Side-chain swaps in a nanobody against a DUF86 protein

The starting design is a 118-residue nanobody, modelled against a DUF86 domain-containing protein from a Candidatus Woesearchaeota archaeon.

Target: MNRKNLRLIELFNRIEEHVSQAKELFSKDYKEDRIIFNALCMECFQAINSAIDLGEEILSIANIGIPITYRDIFNKLCDAGWISKEITKCISTLIYYRNVISHEYHKITFEELKDVVDKLDCLIDFLAV

Starting nanobody: QVQLVETGGGLVQPGGSLKLSCAASGSIVSYRNMGWYRQAPGKQRELVATMFREGSTRSEDSVKGRFTISRDNAKNTVYLQMNSLKPEDTAVYYCNAGPTVLNLGEYWGQGTQVTVSS

Here is the predicted structure of the unmutated complex.
Amino acid sequence: MNRKNLRLIELFNRIEEHVSQAKELFSKDYKEDRIIFNALCMECFQAINSAIDLGEEILSIANIGIPITYRDIFNKLCDAGWISKEITKCISTLIYYRNVISHEYHKITFEELKDVVDKLDCLIDFLAV
Amino acid sequence: QVQLVETGGGLVQPGGSLKLSCAASGSIVSYRNMGWYRQAPGKQRELVATMFREGSTRSEDSVKGRFTISRDNAKNTVYLQMNSLKPEDTAVYYCNAGPTVLNLGEYWGQGTQVTVSS
């Protein structure tokens, strides 16, 4: 059994699951319900983290290089032709929001959270697949 | 097993145009990054243009403004429109379907010769 393929499949499924859950929670009264709001933030955070993990795994398997930062993961994938500049820019914005959420997620605005959810499709495009 | 078949190569004079086609035997053009590469005699294969899955494109500096990649998802076909051809463009042109997260294998066509000469 190829352990690298199993790890990639696991990360793929995590991203899809978290994106799906975030979209479901986004359709609910998250502005009125703090429990739903917190769950939505966590699902977004975990979707982005899982994409970071997947990007690192691809860099390792394809022997592309060692990233310096989370954003550098996706810059390297872009230079290697895995993702477009447009998807790279979108994911870079998601990494910014991931840092906001991880620091003080009660500080993320409803407008920012909407932007996060709208951009989660870039992770699906990254899966491309 | 997916197969890629390039067509449209040939002999053309400098300044001329050609349109290459790459037909896929399966429905992969809409969900894989598709690329055109070329290999001149004695040189390494080099990327020419990419069609990313979401529809954006990239052309390498040596051909930017002259070559345009496009696709027809219904026909599972990718095209390379080559204008203002130069002798330096002489090469075997290959179609590539890049890897995906769930399938890291990539597919290559057998290539089509493009010769730009007087």

Numbering is sequential along each chain, not by an antibody scheme. In CDR1, N33 hydrogen-bonds to the backbone of target loop residues G81 and W82. In CDR2, F52 and E54 lie further along that loop, while R53 forms a salt bridge with target D125. In CDR3, P99 rests on target W82, and V101 and L102 meet hydrophobic side chains. All structures and binding effects here are computed, so experiments could tell a different story.

Each design is compared with the parent sequence, the best so far. Swapped residues always belong to the nanobody.

1. What follows from E54->G/S56->R/L104->R, across CDR2 and CDR3? Result: The design underperforms badly in silico, with no reliable placement on the target. Glycine cannot reproduce E54's hydrogen bond to target S84 or its packing on I87 and D125. Two peripheral residues also turn cationic, so the cause is ambiguous.

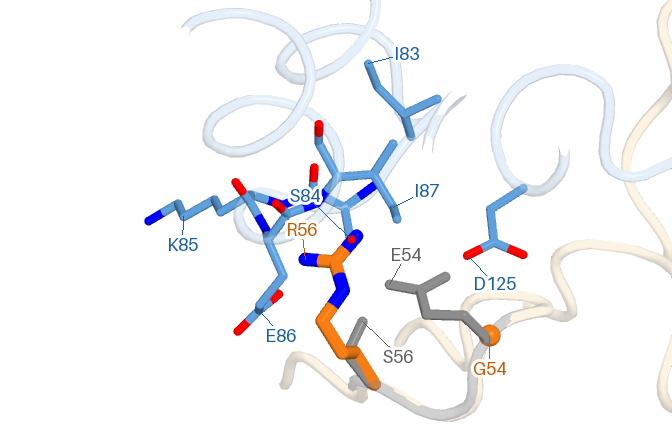
E54->G/S56->R near target S84, E86 and I87, with old side chains gray, new ones orange and target residues blue. Here and below, any dashes link polar atoms that lie close in one sampled model; the text goes by what most predictions agree on, which may be fewer bonds.

2. How does R53->G/S56->F/P99->V, in the same two loops, fare? Result: It is predicted to diminish binding sharply, leaving the complex uncertain. It removes R53's salt bridge to target D125 and the proline ring resting on target W82, while enlarging position 56. Any of these could matter.

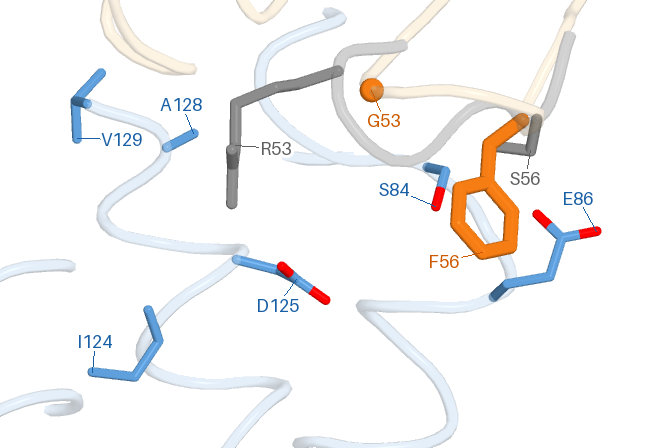
R53->G/S56->F near target S84, E86, D125 and A128.

3. What does one extra carbon, V101->L in CDR3, do? Result: The design underperforms in silico and has no dependable pose. Valine sits against target L54 and L127. Leucine is also hydrophobic, so its different shape may be the problem.

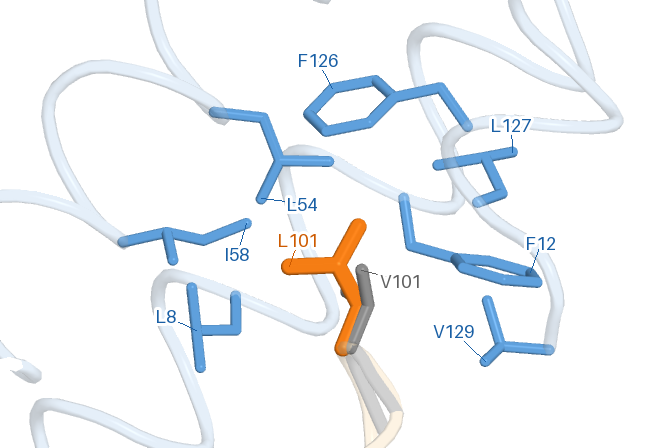
V101->L among target L54, I58 and L127.

4. And L102->W, next door? Result: This swap is predicted to boost binding, and the design becomes the parent sequence. Leucine touches target I9 and F12; the broad indole also covers N5 and L8, plausibly burying more of that helix. Nanobody V101 trades target L54 for L8, I58 and W82, while R58 loses its hydrogen bond to the backbone of target C78.

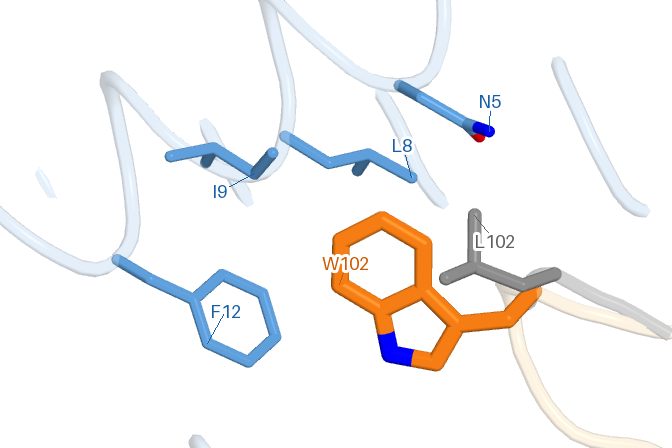
L102->W beside target N5, L8, I9 and F12.

5. What about N33->M in CDR1? Result: Predicted binding diminishes steeply, and no clear binding mode emerges. Asparagine's amide hydrogen-bonds to the backbone of target G81 and W82. Methionine has no comparable polar group, which probably explains the loss.

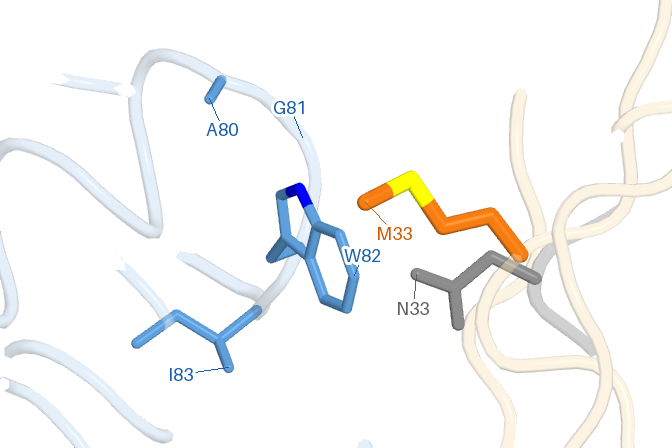
N33->M beside target G81 and W82.

6. Where does Y31->R/V101->Y/W102->L, in CDR1 and CDR3, lead? Result: It outperforms by a wide margin in silico and is the new parent sequence. Y101 retains valine's contacts with target I58, W82 and V129, including a backbone-to-backbone hydrogen bond to V129. It gives up L8 but adds F12, F126, L127 and a hydrogen bond to F126's backbone. The restored L102 touches the same four residues as tryptophan, and position 31 has no lasting contact before or after. Tyrosine, with its nonpolar ring and polar tip, is the likeliest contributor, though it is never tested alone.

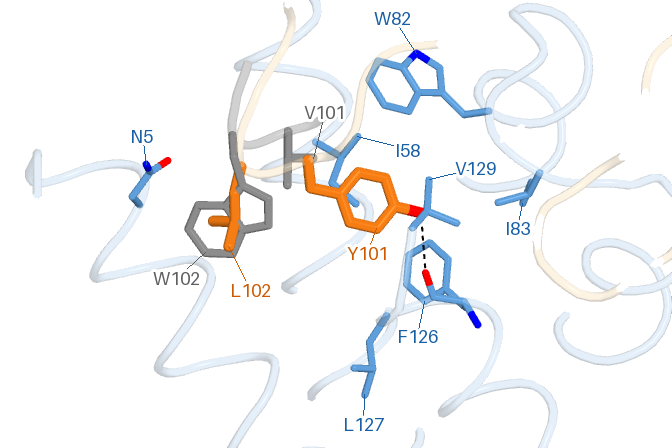
V101->Y/W102->L among target N5, I58, W82, F126 and V129.

7. What happens with R53->L in CDR2? Result: Predicted binding is essentially unchanged, and the parent sequence stays. In the parent, arginine lies against target A128 and hydrogen-bonds to its backbone; leucine leans on V129 instead. Nanobody S56 gains a hydrogen bond to target S84, while N33 loses one to G81. Positive charge seems dispensable here.

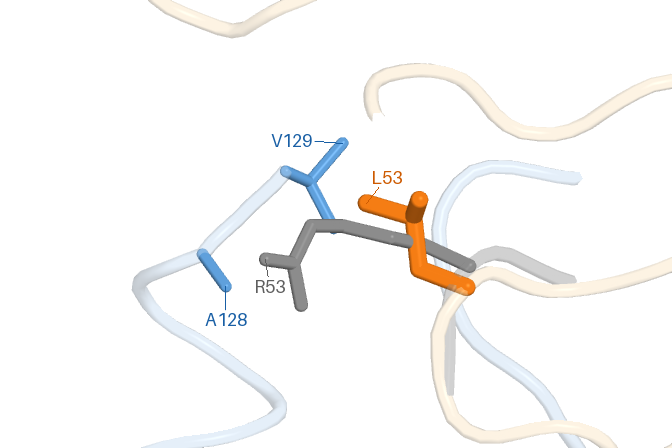
R53->L beside target A128 and V129.

8. How does R58->Q/P99->Y/Y101->M, in CDR2 and CDR3, compare? Result: It underperforms heavily in silico, without a trustworthy pose. R58 only grazes the target, so the likelier causes are losing Y101's ring and hydroxyl, or crowding target W82 with a tyrosine at 99.

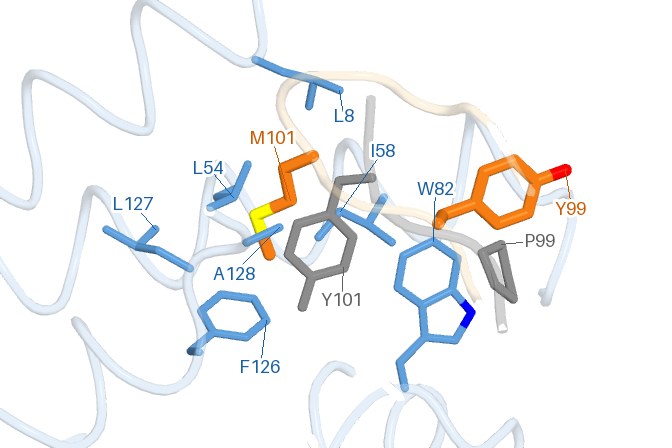
P99->Y/Y101->M near target I58, W82, F126 and L127.

9. What comes of E54->K/Y101->R/L102->Y in those loops? Result: The swaps are predicted to diminish binding greatly, and the placement becomes unclear. Lysine removes a like-charge pairing with target E86, but replaces the hydrogen-bond partner of S84. Arginine brings charge to a hydrophobic site, and tyrosine adds bulk at 102. Their effects cannot be separated.

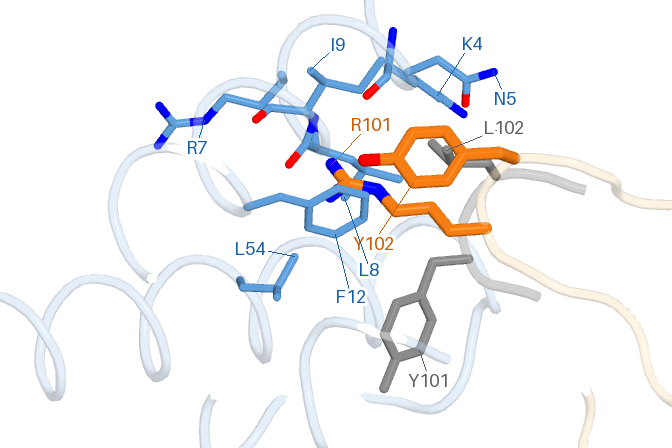
Y101->R/L102->Y near target N5, L8, I9 and F12.

10. What is the effect of F52->K in CDR2? Result: The design falls far behind, underperforming in silico with no settled pose. Phenylalanine lies against target I83 and S84, and a flexible, charged chain is probably a poor substitute for its flat face.

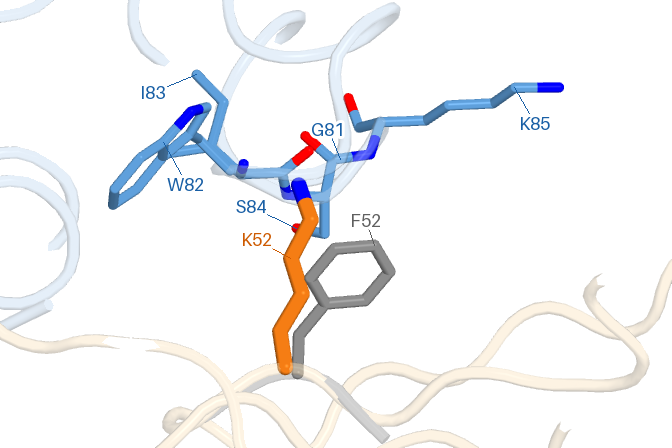
F52->K beside target W82, I83 and S84.

11. And lysine in CDR3, L102->K? Result: This is predicted to diminish binding substantially. Of leucine's target partners N5, L8, I9 and F12, only I9 remains, and nanobody Y101 loses target I58 and W82. New polar contacts, including a salt bridge from R53 to target D125, apparently cannot repay the lost hydrophobic packing.

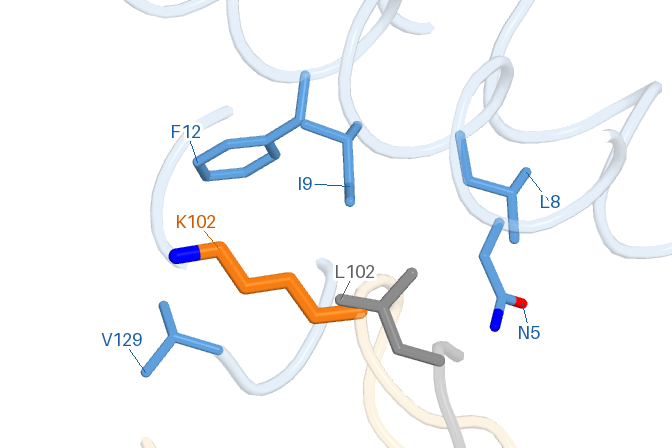
L102->K near target N5, L8, I9 and F12.

12. What does F52->H/T100->I/L102->R do across CDR2 and CDR3? Result: It strongly underperforms in silico, and the complex is poorly defined. Histidine offers target I83 a more polar ring, and isoleucine replaces the threonine touching target V129. Arginine may repeat lysine's mismatch at 102, but is not tested separately.

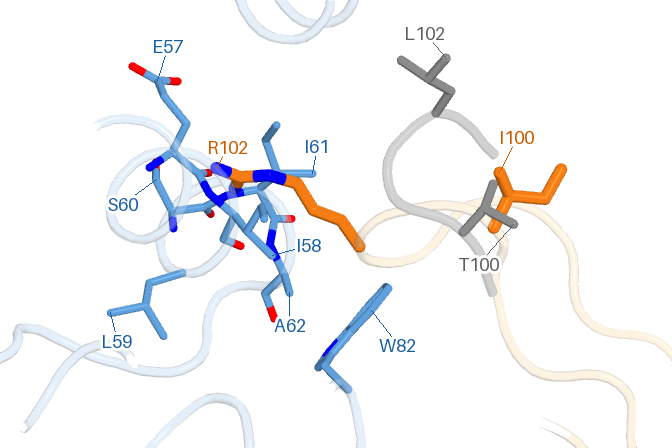
T100->I/L102->R with target I58, I61 and W82.

13. How about F52->G/R58->P/L104->K in the same loops? Result: Binding is predicted to diminish severely, with no convincing pose. Glycine removes the ring on target I83 and S84, proline constrains the backbone, and lysine replaces a leucine that now touches target W82. All three are plausible costs.

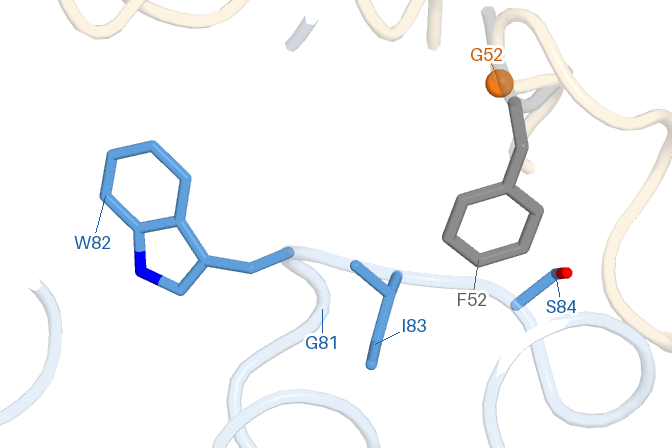
F52->G beside target W82, I83 and S84.

14. Does E54->R/R58->E/L102->Q, with two CDR2 charge reversals, change the picture? Result: The design underperforms drastically in silico and cannot be placed reliably. Arginine might suit target E86, but E54's bond to target S84 is sacrificed, and glutamine presents a polar group to target I9 and F12. The charge reversals cannot be judged on their own.

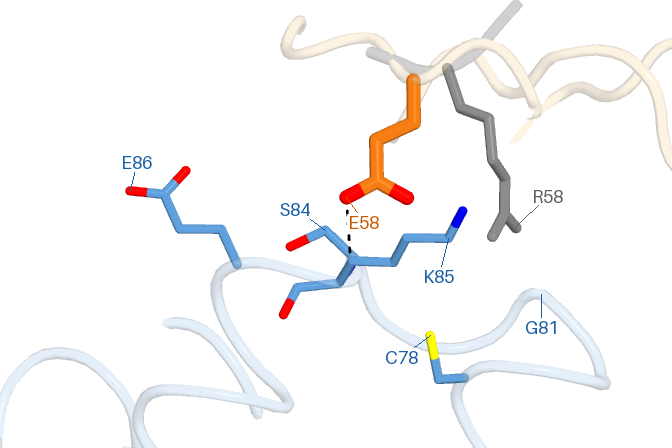
R58->E near target C78, G81 and K85.

15. What follows from Y101->P/N103->D/L104->F, all in CDR3? Result: It is predicted to diminish binding markedly. Proline keeps target I58, W82 and L127 but loses F12, F126, V129 and both of tyrosine's hydrogen bonds. L102 also slips off target N5 and F12. Position 103 stays without a stable partner. F104 extends from target W82 to L8, I61 and A62, apparently too little to compensate.

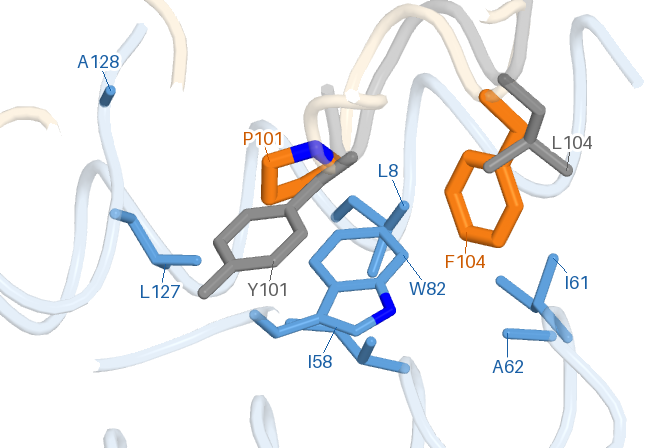
Y101->P/L104->F among target L8, I58, I61, W82 and L127.

16. How does the hydrophobic swap F52->I in CDR2 fare? Result: It underperforms by a long way in silico, leaving the pose in doubt. With lysine also faring poorly, the surface at target I83 and S84 seems to favor phenylalanine's flat shape over hydrophobicity alone.

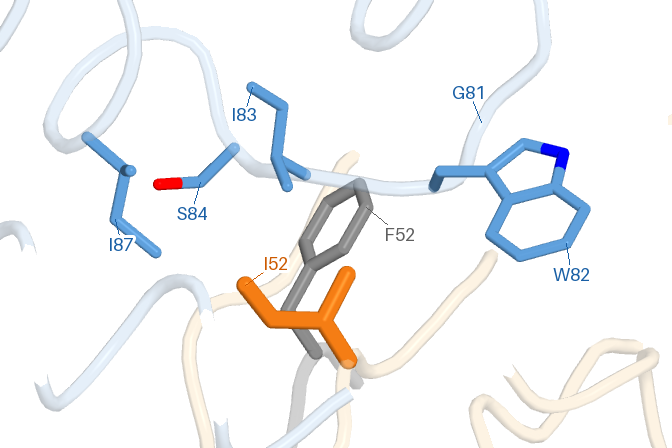
F52->I beside target I83, S84 and I87.

17. What about L102->P in CDR3? Result: Predicted binding diminishes dramatically, and no firm pose is found. Proline probably lacks the reach of leucine or tryptophan across target N5, L8, I9 and F12, and may distort the loop.

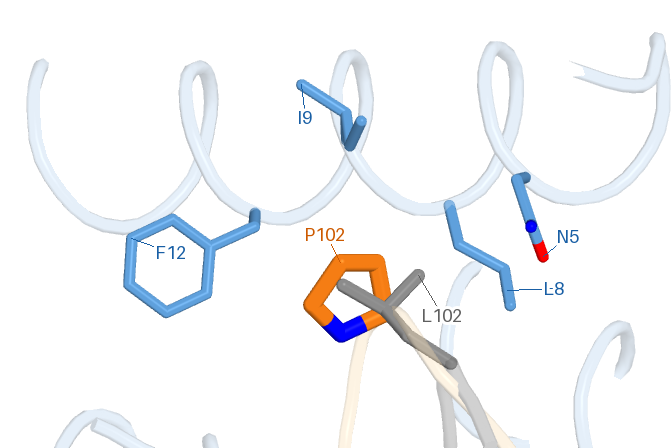
L102->P near target N5, L8, I9 and F12.

The best overall is design 6, which differs from the start only by Y31->R/V101->Y. It has a confidently modelled interface and far outperforms the start in silico.

Final nanobody: QVQLVETGGGLVQPGGSLKLSCAASGSIVSRRNMGWYRQAPGKQRELVATMFREGSTRSEDSVKGRFTISRDNAKNTVYLQMNSLKPEDTAVYYCNAGPTYLNLGEYWGQGTQVTVSS

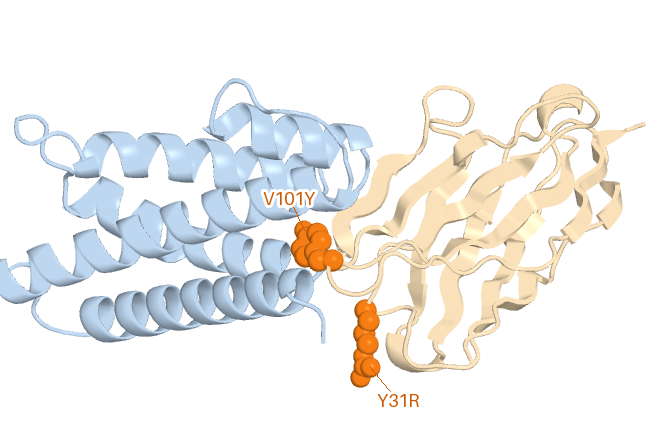
The final complex, with the target pale blue, the nanobody pale orange and side chains that differ from the start as orange spheres.

What does this target want? The predictions favor hydrophobic coverage from CDR3. The best design has tyrosine at 101, packing among target F12, I58, W82, F126 and L127 and hydrogen-bonding to the backbone of F126. Position 102 favors a sizeable nonpolar side chain, leucine or tryptophan, against the helix carrying target L8, I9 and F12.

Along the target's G81 to S84 loop, the predictions favor the amide of N33 and the aromatic ring of F52. E54 and P99 seem worth keeping, though they are changed only in combinations, while position 53 accepts arginine or leucine. They disfavor lysine or proline at 102, leucine at 101, lysine or isoleucine at 52, methionine at 33, and trading central packing for polar contacts elsewhere.